Mutating a minibinder against a CBS domain-containing protein

An isoleucine at the start of a helix was the most distinctive residue of this site on the target, a CBS domain-containing protein. Several side chains of the 64-residue starting minibinder gathered around it, with a mix of greasy and charged target residues close by.

Target sequence: MSVKAILNEKGSNVITVTAQVTVQQAASLLHENHIGAVVVVDPEEHIVGIMTERDIVASIARYGAACLDKPVSSVMWQNVYCCREEMSVDSLMEMMSKFRARHLPVEREGRLAGIISIGDVVKYHIRAIENEAEQIKAYIAG

Starting binder: SPADRAAIRAFQRNRSDDFLALDLLRILLAGPGSPEGREALAALRAYERTPEGRRFFDDYFPPR

Structure prediction before any mutation:
């Protein structure tokens, strides 16, 4: 099972912001769209950072509510680990564990192609196992 | 294995830990029909029925 297979099932939509967007605006986007992370891009759509709900909570805990008025560039994680569409899901799982990354942006030819969470990995791998079991049952019955 | 059962119990005590959910997936993949694999799947499905679990599994899901 590949990263591309997960993206095909979940969709490749990803919500991006520019570095000047405030932490509060990013929090509003996360809440309004029911998502756990936004990707920060430059004007050429290159990935320059990621901001998660956990990052916002940590910033409030560390710096207080004043952080909400700051741009995401002042608090975002700049060493973004990305994966590629052709990567196996096993390699993706290893990467998530090694880097303690709950969300990984997906790149295709240097550009943002989507985002995958641990929840996506667990959800779609369970579905794949169940679909395979159902196809085996149908084959035997047929 | 005893280690697999310990991981499942750790997840059941602390469902909000995303990386424990990933550990349970590894247990399931190693033996989908094994007792530990079935228990790992059951634990993940129980989490899916909670509000926290639905948010975890539906993160970045576009409207259908």
């Amino acid at each position: 099972m590949s990263v591309k297979a997960i993206l095909n099932e979940k969709g490749s939509n990803v919500i991006t912001v520019t570095a000047q967007v405030t932490v509060q605006q990013a929090a509003s986007l996360l809440h309004e769209n029911h998502i756990g992370a936004v990707v920060v891009v430059d004007p050429e759509e290159h990935i320059v950072g990621i901001m998660t709900e956990r990052d916002i909570v940590a910033s409030i805990a560390r710096y207080g509510a004043a952080c909400l008025d700051k741009p995401v560039s002042s608090v975002m994680w700049q060493n973004v680990y990305c994966c590629r569409e052709e990567m196996s899901v096993d390699s993706l799982m290893e990467m998530m564990s090694k880097f303690r990354a709950r969300h990984l942006p997906v790149e295709r030819e240097g550009r943002l192609a989507g985002i995958i969470s641990i929840g996506d990995v667990v959800k779609y791998h369970i579905r794949a196992i169940e679909n395979e079991a159902e196809q085996i049952k149908a084959y035997i019955a047929g | 294995s005893p280690a697999d059962r310990a991981a499942i119990r750790a997840f059941q005590r602390n469902r909000s830990d995303d990386f424990l959910a990933l550990d349970l997936l590894r247990i399931l993949l190693a033996g989908p029909g094994s007792p530990e694999g079935r228990e790992a799947l059951a634990a993940l499905r129980a989490y899916e029925r909670t509000p926290e679990g639905r948010r975890f599994f539906d993160d970045y899901f576009p409207p259908r």

All structures and binding effects here were computed, and none was measured. Each mutant was built on the best design so far, called the reference, and compared with it. Mutations always refer to the binder.

1. Predicted binding for F57I seemed far weaker than for the reference. F57, in binder helix 4, had rested against target V122 and K123. The mutant could not be docked reliably, so its contacts were unknown. Isoleucine is shorter and branches near the backbone, and it may have been a poor substitute for a flat ring.

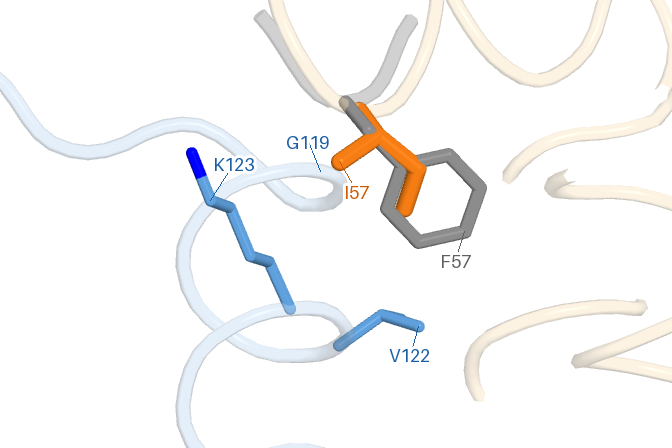
F57I near target G119, V122 and K123, with the old side chain in gray, the new one in orange and target residues in blue. These views use one predicted model apiece and draw its polar contacts as dashes; the text goes by what most predictions agree on, which may be fewer bonds.

2. With Y60R in place, modelled binding was about the same as for the reference. Y60, in the binder's tail loop, only grazed target H34 and I35, and arginine did likewise while also brushing N33. In this pose there was apparently little to lose or gain, and the tyrosine stayed.

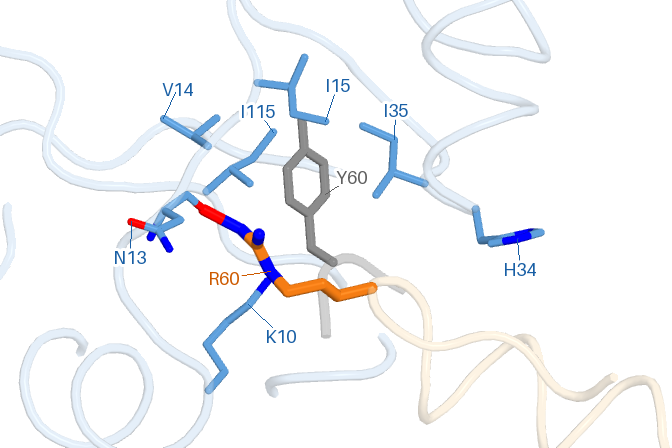
Y60R with target residues including N13, H34, I35 and I115.

3. Once F19V was made, the binder was predicted to grip far more loosely than the reference. F19, in helix 2, had nestled among target S97, R100, A101, R102 and I118. No dependable pose emerged for the mutant. A ring can lie against both isoleucine and the carbon stems of arginines, a space valine was probably too small to fill.

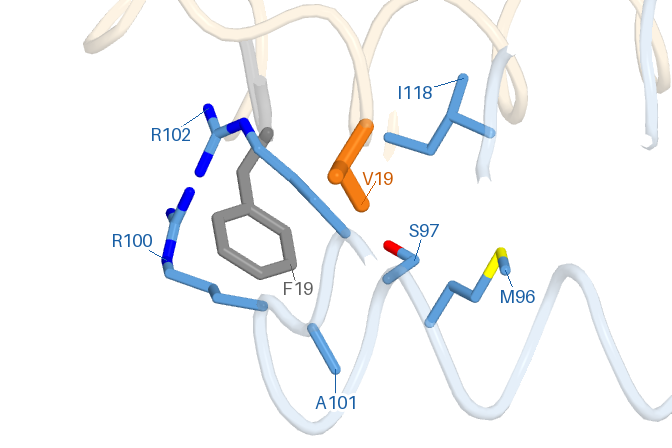
F19V with target S97, R100, A101, R102 and I118.

4. L41Q was expected to bind more weakly than the reference. The leucine in helix 3 had leaned on target I126, whereas glutamine hydrogen-bonded to target E130 instead. An exposed hydrogen bond competes with water, which could explain why it did not repay the lost hydrophobic contact.

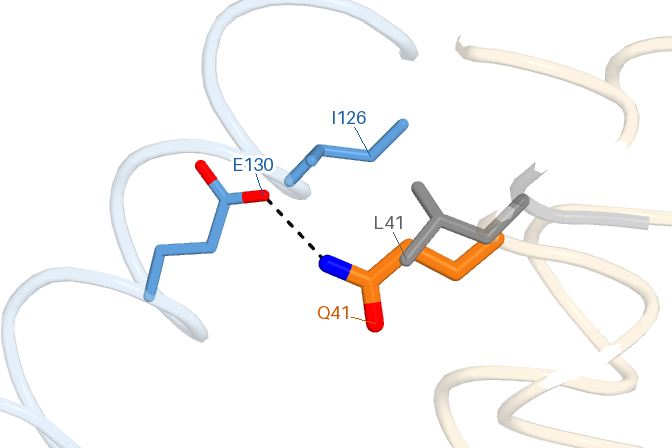
L41Q beside target I126 and E130.

5. Computed binding for A21S came out far below that of the reference. A21, in helix 2, had made only glancing contact with target V122, and the mutant's placement was uncertain. So slight a contact did not explain the drop, though serine's lower helix propensity may have mattered.

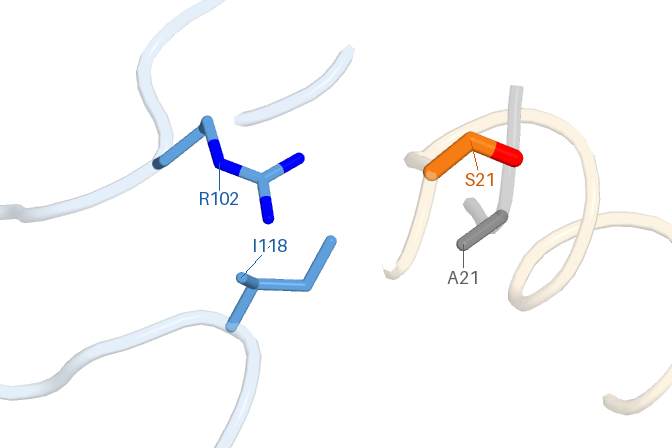
A21S with target R102 and I118.

6. With L29F, predicted binding was much weaker than for the reference. L29, late in helix 2, had fitted against target M93, H125 and I129. No trustworthy pose was found for the mutant. Both side chains are hydrophobic, so the ring's bulk or shape was the likelier problem.

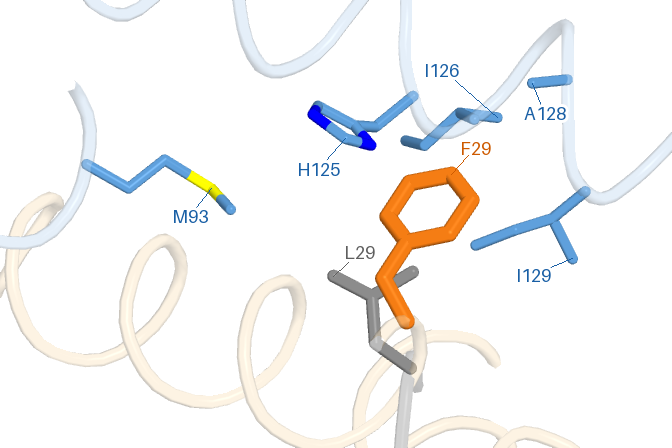
L29F with target M93, H125 and I129.

7. F56R left the binder with a looser predicted grip than the reference. F56, in helix 4, had covered target I118 and G119, where glycine's lack of a side chain lets a ring come close. Arginine gave up that contact and brought its positive charge near target R54, while binder L44 lost touch with target I126. Lost packing and repulsion could both have contributed.

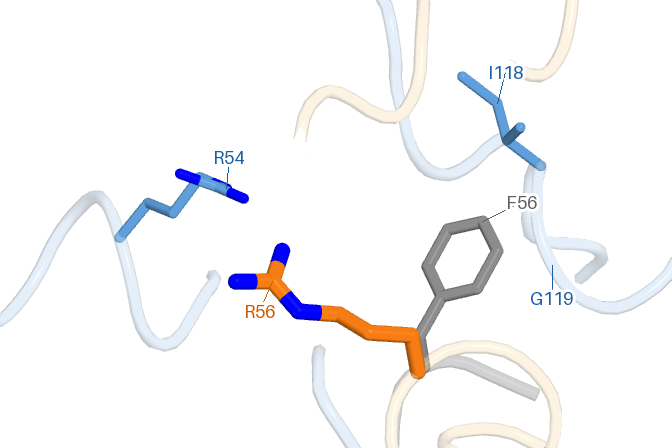
F56R with target R54, I118 and G119.

8. L22V was expected to bind far less tightly than the reference. L22, in helix 2, had bridged target M93 and I118, and the mutant yielded no convincing complex. Valine has less reach and suits helices less well than leucine, so it plausibly failed to span the same surface.

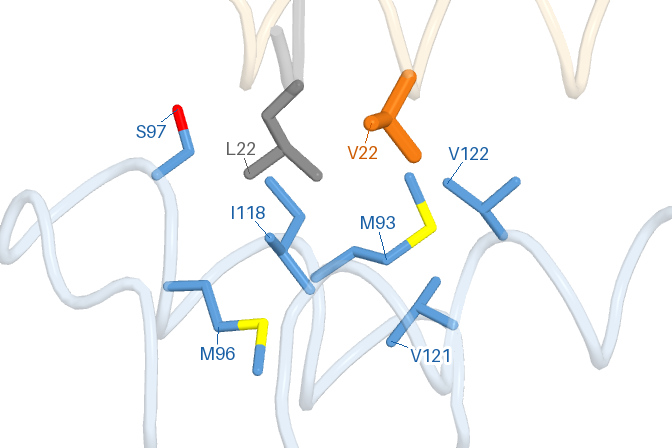
L22V with target M93, S97, I118, V121 and V122.

9. Predicted binding for R15P was stronger than for the reference. Neither arginine nor proline held a steady contact with the target from this loop ahead of helix 2, so contacts did not account for the gain. Proline may have stiffened the loop in a useful shape. R15P was carried forward as the new reference.

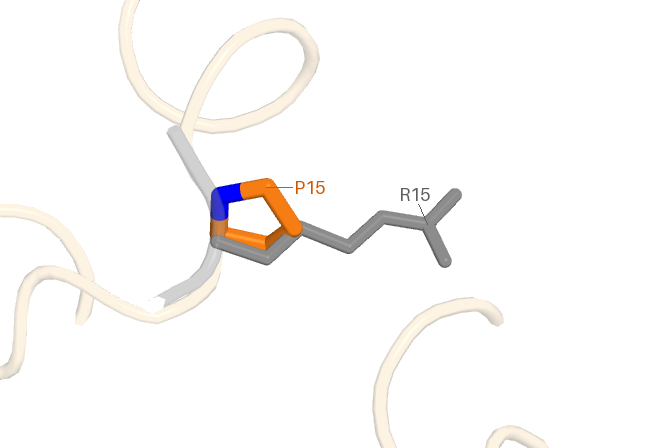
R15P, with no target residue close enough to be drawn.

10. With F57I added to the R15P reference, modelled binding was far weaker. The ring's contacts with target V122 and K123 vanished, and the binder shifted, putting I57 against target E53. Binder F56 left target I118 and G119 for V57, and binder Y47 replaced L44 on target V122. Together with the first mutant, this suggested that F57 helped hold the binder in register.

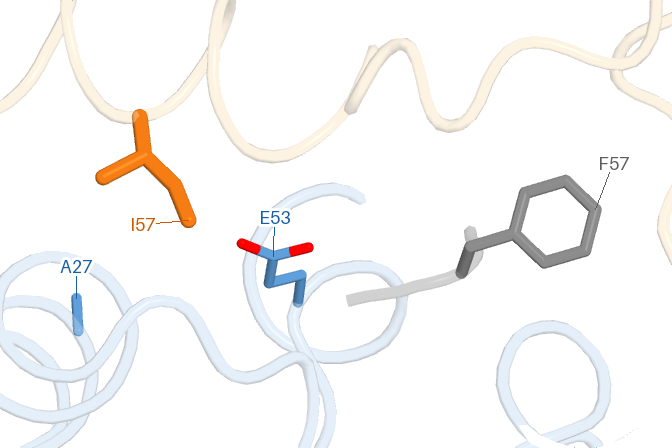
F57I with target A27 and E53, with the old binder laid onto the new pose.

11. After F56M, the binder was predicted to hold on more loosely than the reference. Methionine merely skimmed target G119, where phenylalanine had pressed on both G119 and I118. Since a neutral replacement suffered as arginine had, the common cause was probably loss of the broad, flat ring.

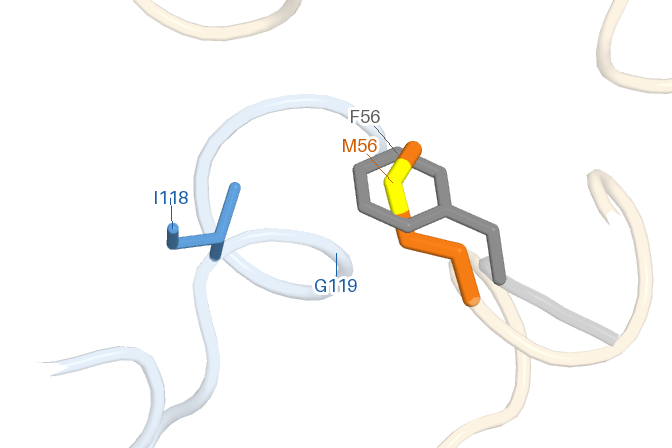
F56M beside target I118 and G119.

12. G33R was expected to bind far more tightly than the reference. The glycine, in the loop after helix 2, had no lasting target contact, and arginine only brushed target I136. More changed elsewhere: binder R45 gained contact with target I126, D59 with target I35 and Y60 with target N13, while binder L29 lost target M93 and I129. The benefit therefore looked indirect, perhaps from a less flexible loop changing how the binder sat. G33R joined R15P in the reference.

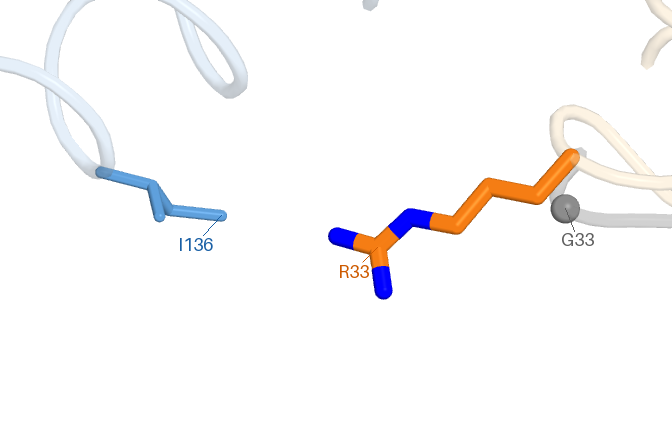
G33R near target I136.

13. Computed binding for Y60L fell far below that of the reference. By now Y60 lay against target N13, V14, I35 and I115 and hydrogen-bonded to the backbone of I15 and A37. Leucine, lacking a hydroxyl, lost those bonds and settled against target A37, H103, I115, I116 and S117. Binder D59 gained a backbone hydrogen bond to target G36 but lost I35, and binder F61 lost target E9. The earlier tolerance of arginine probably reflected a tyrosine that was not yet seated.

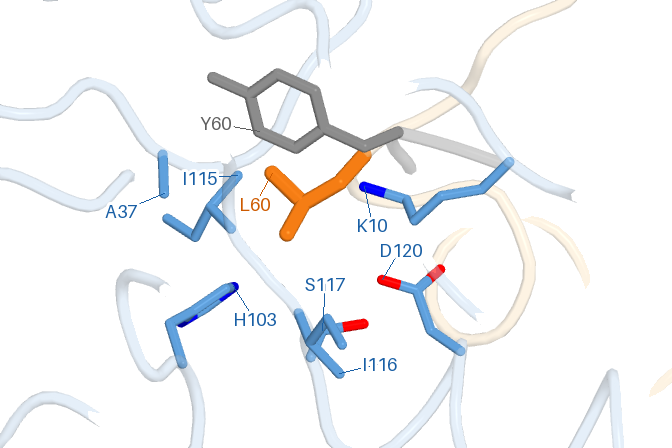
Y60L with target A37, H103, I115, I116 and S117.

14. With F19A in place, predicted binding was much weaker than for the reference. Alanine kept none of the ring's contacts with target R100, A101, R102 and I118. Binder L22 picked up target S97 and binder F56 picked up V122, but the contacts gained with G33R disappeared. As with valine, a small side chain apparently left this spot underfilled.

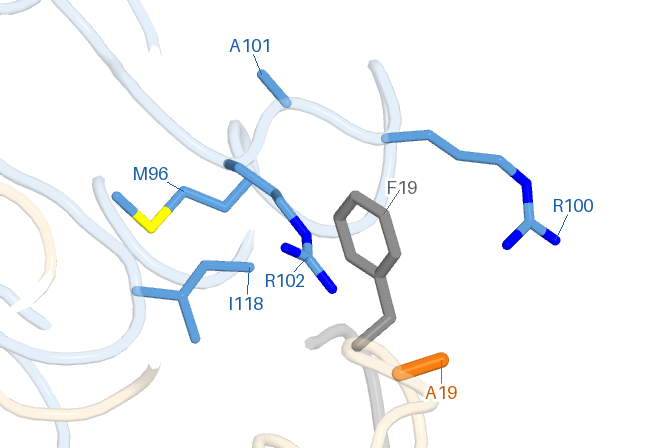
F19A with target R100, A101, R102 and I118.

15. Once R64W was made, the predicted grip was about as tight as that of the reference. The binder's last residue had touched target R127 despite their like charges. Tryptophan removed that repulsion and lay across target K123, I126 and R127, and binder P62 reached target K10. However, binder R45 lost target I126, so gains and losses may have cancelled. R64 was kept.

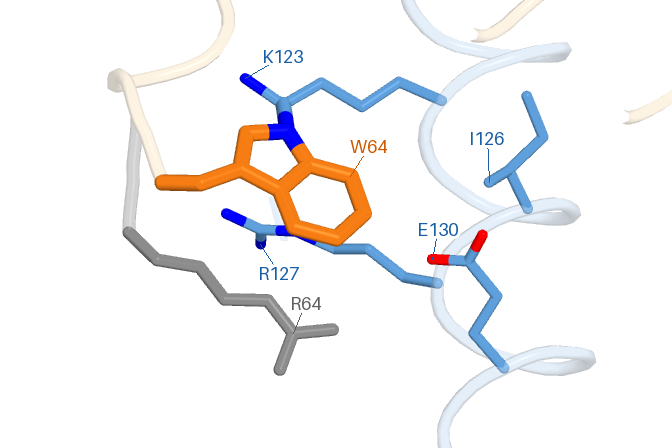
R64W with target K123, I126, R127 and E130.

16. L29F, this time on the R15P/G33R reference, was expected to bind far more weakly. Leucine here contacted only target H125, and phenylalanine added I129. Yet binder R45 lost target I126, Y60 lost target N13, and the backbone of F57 lost its hydrogen bond to target K123. The larger ring may have nudged distant contacts out of place, which would also fit its earlier result.

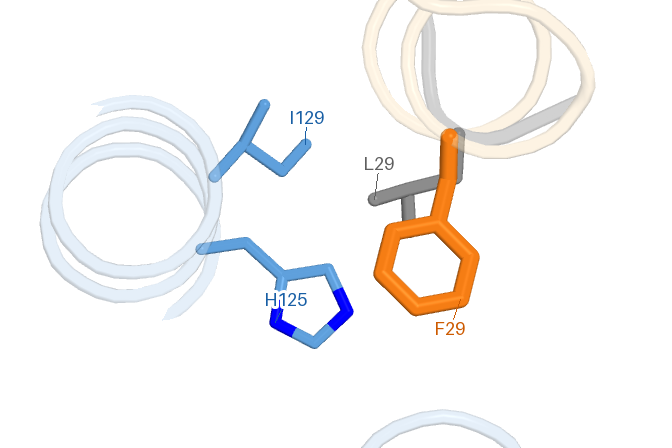
L29F beside target H125 and I129.

The best design overall was R15P/G33R, with a confidently modelled interface and predicted binding far stronger than that of the starting binder.

Final binder: SPADRAAIRAFQRNPSDDFLALDLLRILLAGPRSPEGREALAALRAYERTPEGRRFFDDYFPPR

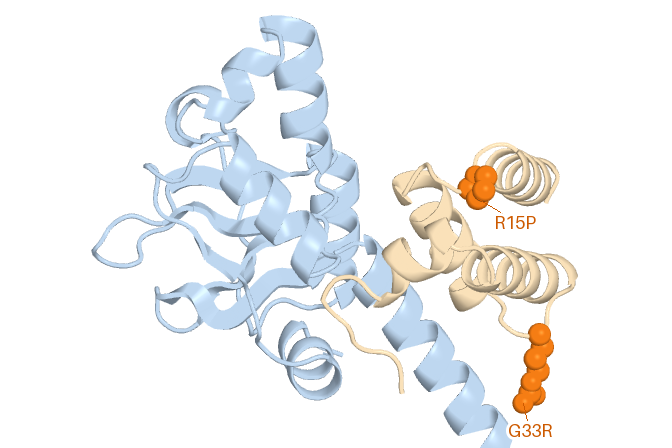
The final complex, with the target in pale blue, the binder in pale orange and the side chains that differ from the start as orange spheres.

For this target, the predictions favored hydrophobic side chains of the right shape around target I118 and along its helix. That meant phenylalanine at binder 19 against target I118 and R100 to R102, at 56 over target I118 and G119, and at 57 on target V122 and K123. Leucine was preferred at binder 22 between target M93 and I118, at 29 by target H125 and at 41 on target I126, as was alanine at 21. Once the tail was seated, tyrosine at 60 offered both packing and hydrogen bonds to the target backbone.

Salt bridges surrounded this core, from binder D18 to target R54 and R102, R45 to target E130 and D58 to target K123, though none was tested by mutation. The predictions also favored proline at binder 15 and arginine at 33, loop positions that hardly met the target. They argued against shrinking the hydrophobic anchors, enlarging L29, trading packing for an exposed hydrogen bond, or putting a positive charge in place of the ring near target R54.